# Side-chain changes in a minibinder for a Brassica FF domain-containing protein

The target, an FF domain-containing protein from Brassica: MVVEACVKRTEALEVKNKIAERMLERQEAFSVENVLEILYALPEVREWSPLYEAAMETLIDNEGNRRAFVTMKTDEAKIRFLELRTKIKRDDD

The starting design, an 87-residue minibinder: SPSPRFIQDQKANYFLIRVARRKVREKREVIANGEADFGDPNTLTAAELDEVEAIIDEFEAQVGEVTTEAGMKALLSAISELVDFLN

The site is mostly helical. Binder helix 1 lies against target Y40, W48, M56 and I60, a patch bordered by acidic side chains. Helix 2 meets the stretch from target E11 to K18, and helix 3 reaches target R22, R26, V32 and E33. All structures and binding outcomes here are computed predictions, not measurements.

Each candidate is built from, and compared with, the reference, meaning the best design so far. Residues belong to the binder unless marked as the target's.

## E51→M + F85→E + N87→R

Would E51→M + F85→E + N87→R hurt how the binder sticks to the target? Yes, it is predicted to hurt. In the reference, E51 rests against target E11 and A12, F85 against target K18, I19 and R22, and N87 hydrogen-bonds to the backbone of target I60. The candidate cannot be placed reliably, so lost aromatic packing is only one possible cause.

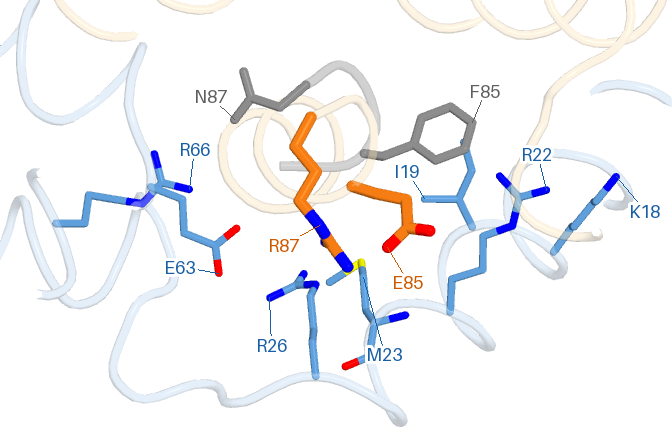
F85→E and N87→R near target K18, I19, R22 and R66, with old side chains gray, new ones orange and target residues blue. In every panel, a dashed line is a polar contact in that particular model; a bond that most other predictions lack is treated as absent in the text.

## E81→A + N87→H

Is predicted binding better after E81→A + N87→H, or not? It is worse. Alanine cannot keep E81's salt bridge to target R26, and histidine may not reproduce N87's hydrogen bond. With the candidate's position uncertain, neither change can be singled out.

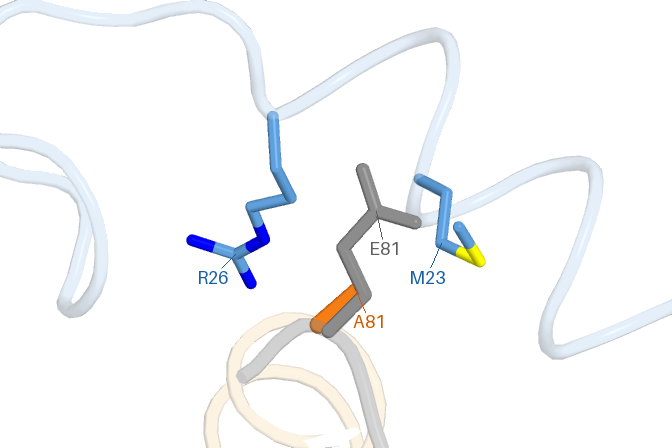
E81→A beside target M23 and R26.

## Q8→V + E51→R + K73→H

With Q8→V + E51→R + K73→H, would the complex be more or less stable? About equally stable in the model, so the reference stays. V8 loses hydrogen bonds to target W48 and Y52, and H73 loses the salt bridge to target E33. R51 turns repulsion from target E11 into a salt bridge, which may offset those losses.

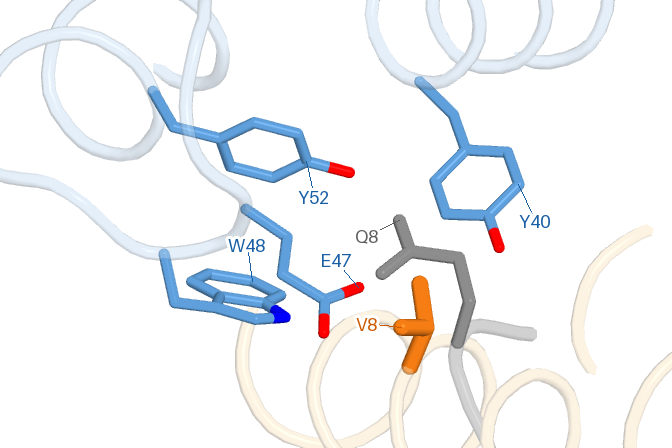
Q8→V among target Y40, E47, W48 and Y52.

## A47→G

Is A47→G deleterious to binding? No, it is predicted to be neutral, and it is not kept. Either residue in this helix 2 position only grazes target E11, so the methyl group probably contributes little.

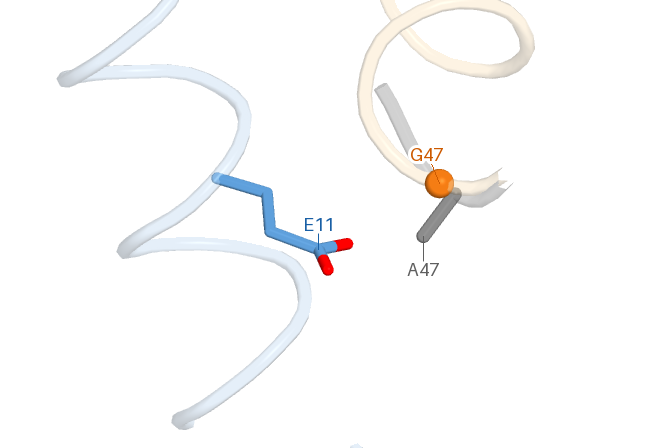
A47→G next to target E11.

## K23→M

Is the binder improved by K23→M? It appears not; predicted binding worsens. K23, on helix 1, forms a salt bridge with target D61. Methionine has similar reach but no charge, which suggests that the pairing matters, although the candidate yields no dependable structure.

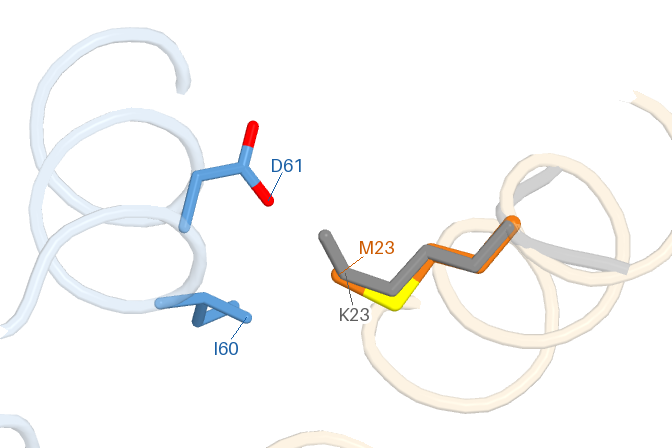
K23→M, laid onto the reference's pose, near target I60 and D61.

## R5→N + E48→P

In the model, does R5→N + E48→P tighten or loosen the complex? It loosens it. The reference has salt bridges from R5 to target E37 and from E48 to target K18. Both replacements are uncharged, and proline may also distort helix 2, but the new contacts are too uncertain to read.

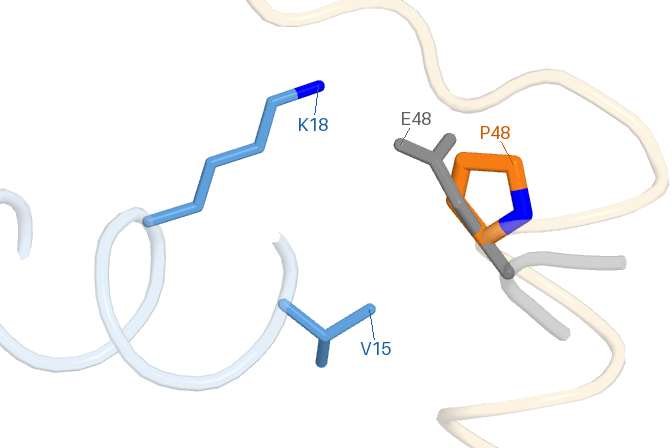
E48→P beside target V15 and K18.

## R5→L + K73→R + F85→S

Would R5→L + K73→R + F85→S weaken the hold on the target? Yes, that is the prediction. Arginine preserves the charge that K73 offers target E33, but leucine cannot form a salt bridge with target E37, and serine lacks F85's broad packing surface. Those losses are plausible causes, with no trustworthy pose to confirm them.

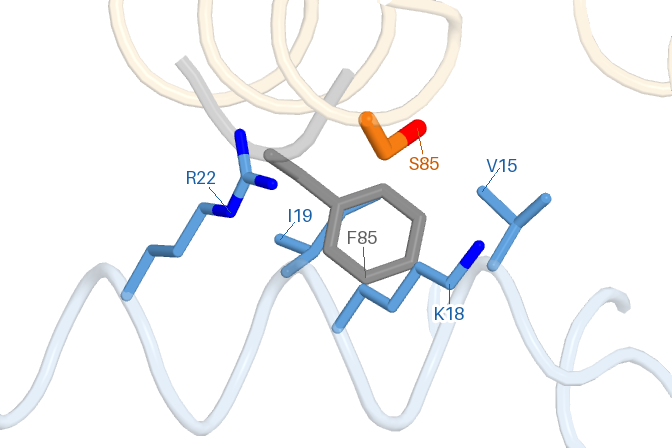
F85→S near target V15, K18, I19 and R22.

## A12→T

Is binding better after A12→T, or not? Better, by prediction, and this candidate becomes the reference. A12 sits against target W48, whereas threonine lightly brushes target L36, W48 and M56. On helix 3, L76 also gains contact with target E33. The larger side chain may settle the binder a little differently, as its own light contacts hardly explain the gain.

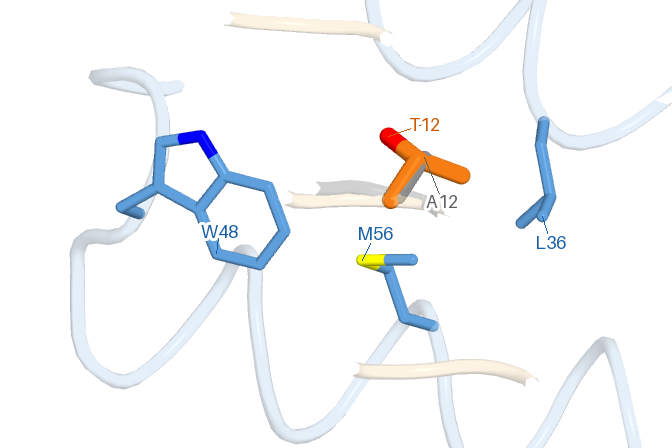
A12→T among target L36, W48 and M56.

## T12→V

If T12→V went into the binder, would the complex be more or less stable? Much less stable, the model says. Valine nestles against target Y40, W48 and M56, and V83 gains contact with target I60, but R5 and Q8 lose their packing against target Y40. Valine and threonine are similar in size, so swapping hydroxyl for methyl may cost more by unsettling neighbours than it earns locally.

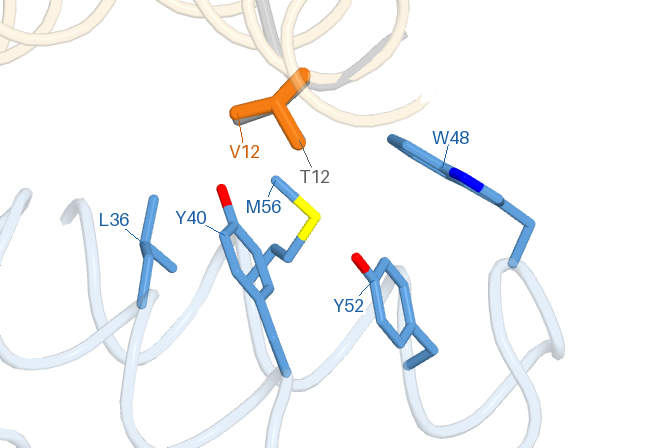
T12→V with target L36, Y40, W48, Y52 and M56.

## Q8→K

Is Q8→K deleterious? Yes, computed binding suffers. Lysine lies against target Y40 and E47, giving up glutamine's hydrogen bonds to target W48 and Y52. New contacts from T12 to target Y40 and from V83 to target I60 evidently do not compensate. Valine loses the same bonds without a net penalty, but its companion changes may mask the cost.

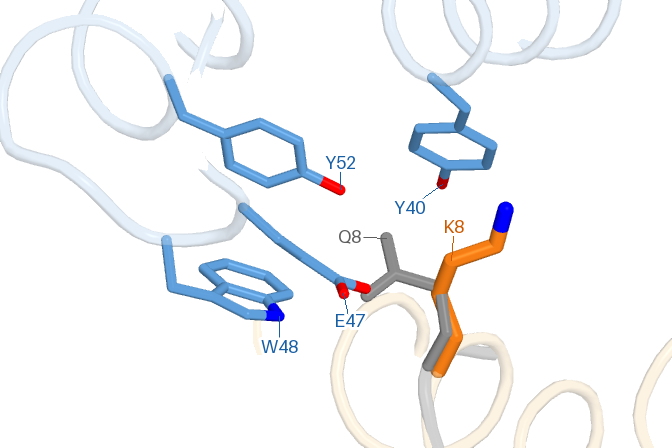
Q8→K among target Y40, E47, W48 and Y52.

## E51→F + L82→E + N87→A

Is the binder improved by E51→F + L82→E + N87→A? Apparently not; modelled binding declines. F51 only skims target A12 and V15, E82 puts a charge near nonpolar target I19, and A87 drops the hydrogen bond to the backbone of target I60. Any of these could outweigh a new salt bridge between D84 and target R26.

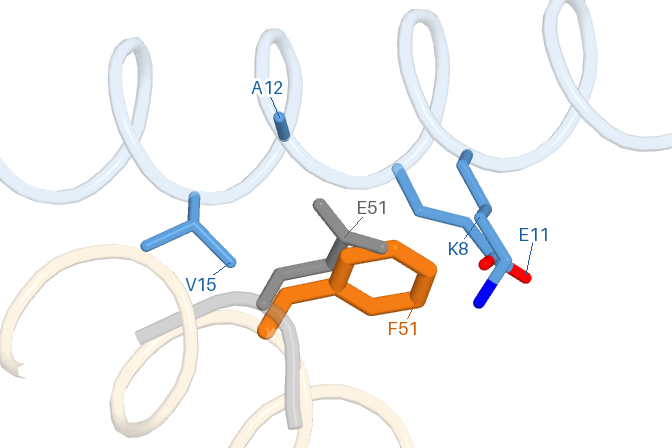
E51→F near target K8, E11, A12 and V15.

## E81→L + D84→M + N87→H

Does E81→L + D84→M + N87→H tighten or loosen the modelled complex? It loosens it greatly. Helix 3 gives up the acids that pair with target R26 and R66, along with the asparagine that bonds to target I60. Nonpolar replacements probably suit this basic patch poorly, though no clear binding arrangement emerges.

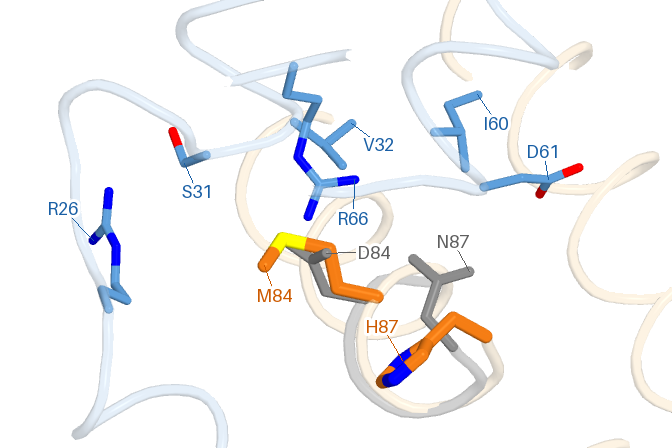
D84→M and N87→H near target R26, V32, I60 and R66.

## R22→E

Would R22→E hurt binding? Yes, it is expected to. R22 reaches from helix 1 to form salt bridges with target E57 and D61. Glutamate removes them and sets a negative charge near target E57, so attraction likely gives way to repulsion.

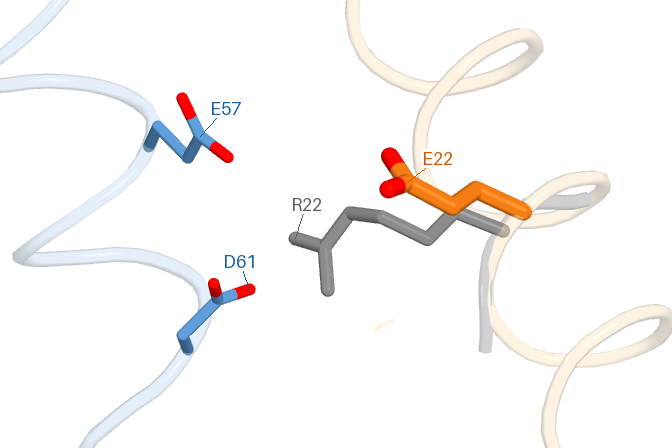
R22→E beside target E57 and D61.

## Q8→N + A47→G + D84→E

Is predicted binding better after Q8→N + A47→G + D84→E? Yes, far better, and all three changes pass into the reference. N8 keeps the packing against target Y40 and the hydrogen bond to target W48, while G47 still just brushes target E11.

E84 trades a salt bridge with target R66 for one with target R26. It also lies against target S31 and V32 and hydrogen-bonds to the latter's backbone. Glutamate's extra reach is an attractive explanation, but no candidate isolates it.

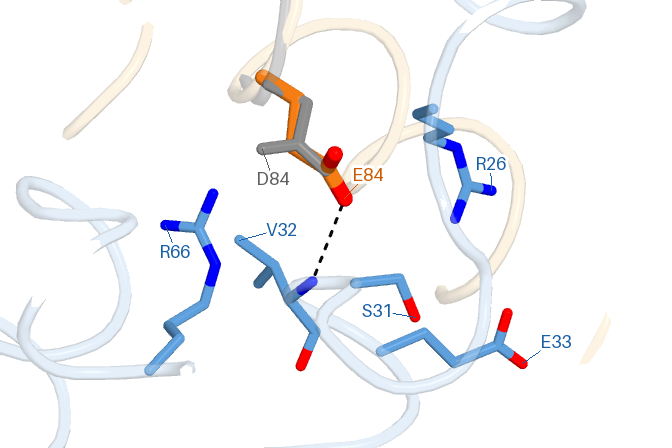
D84→E among target R26, S31, V32, E33 and R66.

## R5→K + L16→S

Would R5→K + L16→S leave the complex more or less stable? Far less stable, by prediction. Lysine keeps R5's charge but may not match its fit against target E37 and Y40. Small, polar serine is a poor substitute for L16 against target I60. The candidate's placement is unresolved, and either change could be responsible.

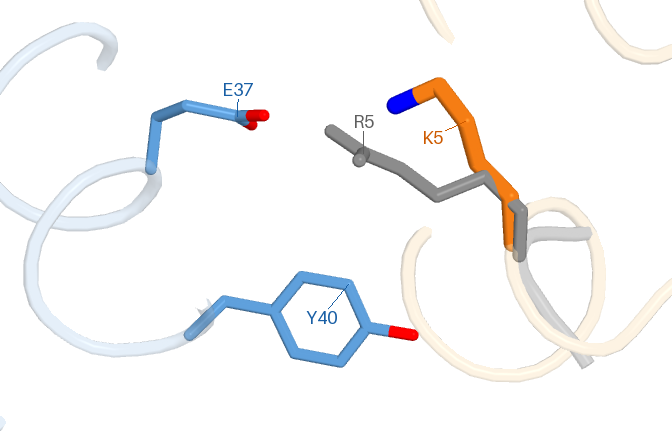
R5→K, laid onto the reference's pose, beside target E37 and Y40.

## V83→L

Is V83→L deleterious to binding? In the model, yes. Leucine presses against target I60, which valine scarcely reaches, but the backbone hydrogen bond between F85 and target R22 disappears. The added bulk may nudge the end of helix 3 out of position.

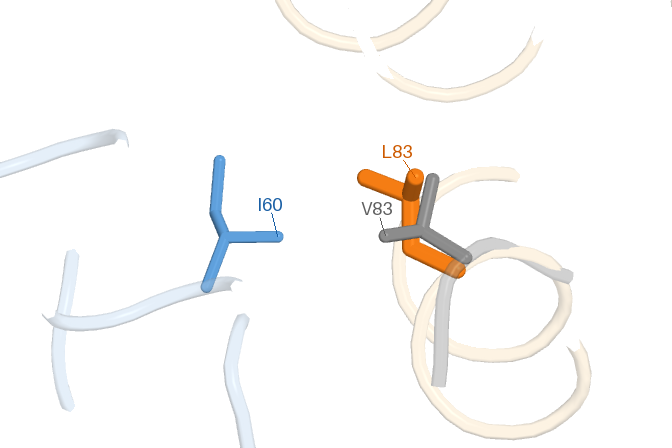
V83→L next to target I60.

## E81→R

Is the binder improved by E81→R? It appears not; predicted binding is about the same, and E81 stays. Arginine faces a like charge at target R26, glutamate's former partner, but finds a salt bridge with target E14. Elsewhere, E48's repulsion from target E14 eases and F85 loses contact with target K18. These effects may roughly cancel.

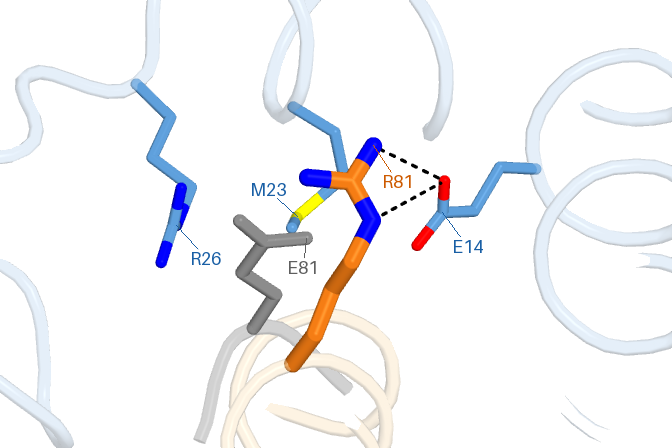
E81→R with target E14, M23 and R26.

## R5→W + G47→Y + K73→I

Does R5→W + G47→Y + K73→I tighten or loosen the computed complex? It loosens it markedly. W5 still meets target Y40 but has no salt bridge to target E37, and I73 abandons those to target E33 and E37. Y47 gains a hydrogen bond and packing with target E11, apparently too little to repay the lost charge pairs.

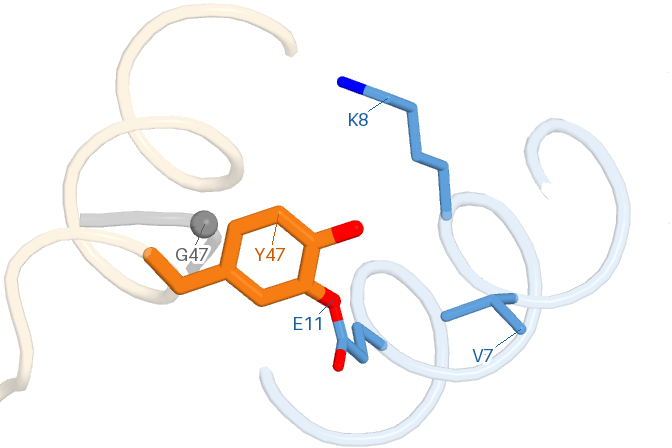
G47→Y near target V7, K8 and E11.

## E48→Q + E51→Q

Would E48→Q + E51→Q hurt how the binder sticks? No, it is predicted to help, and the candidate becomes the reference. Q48 gives up a salt bridge to target K18 but replaces repulsion from target E14 with a hydrogen bond. Q51 stays against target E11 and A12, V52 gains contact with target V15, and F85 loses its packing against target R22. Neutral amides probably suit this acidic stretch better, though the credit belongs to the pair.

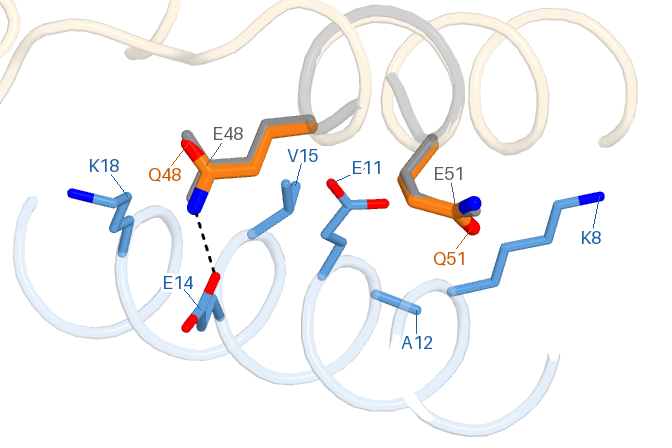
E48→Q and E51→Q facing target E11, A12, E14, V15 and K18.

## The final design and what the target wants

The best design overall: SPSPRFINDQKTNYFLIRVARRKVREKREVIANGEADFGDPNTLTAGQLDQVEAIIDEFEAQVGEVTTEAGMKALLSAISELVEFLN

It carries Q8→N + A12→T + A47→G + E48→Q + E51→Q + D84→E and is predicted to bind far better than the start.

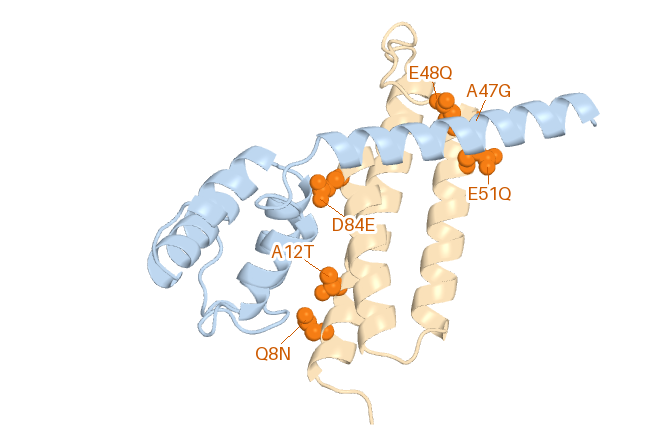
The whole final complex, with the target pale blue, the binder pale orange and side chains that differ from the start as orange spheres.

On helix 1, the predictions favor a nonpolar centre with basic edges. F15, L16 and V19 cover target I60, while R5, R22 and K23 pair with target E37, E57 and D61. Near target W48, they favor an amide at position 8 and threonine, over alanine or valine, at 12.

On helix 2, they favor glutamines together at 48 and 51. On helix 3, the best model has K73 facing target E33 and E37, E84 reaching target R26 and V32, and aromatic F85 against target K18 and I19. Just beyond, N87 bonds to the target backbone. Support for these last four comes from contacts and combined changes, so their individual worth is less certain.

Position 47 tolerates alanine or glycine, and 81 glutamate or arginine. The predictions argue against removing or reversing the basic edge charges, putting lysine at 8, or making the acids at 81 and 84 both nonpolar. They also disfavor extra hydrophobic contact, as with V12 or L83, when it comes at the expense of neighbouring interactions.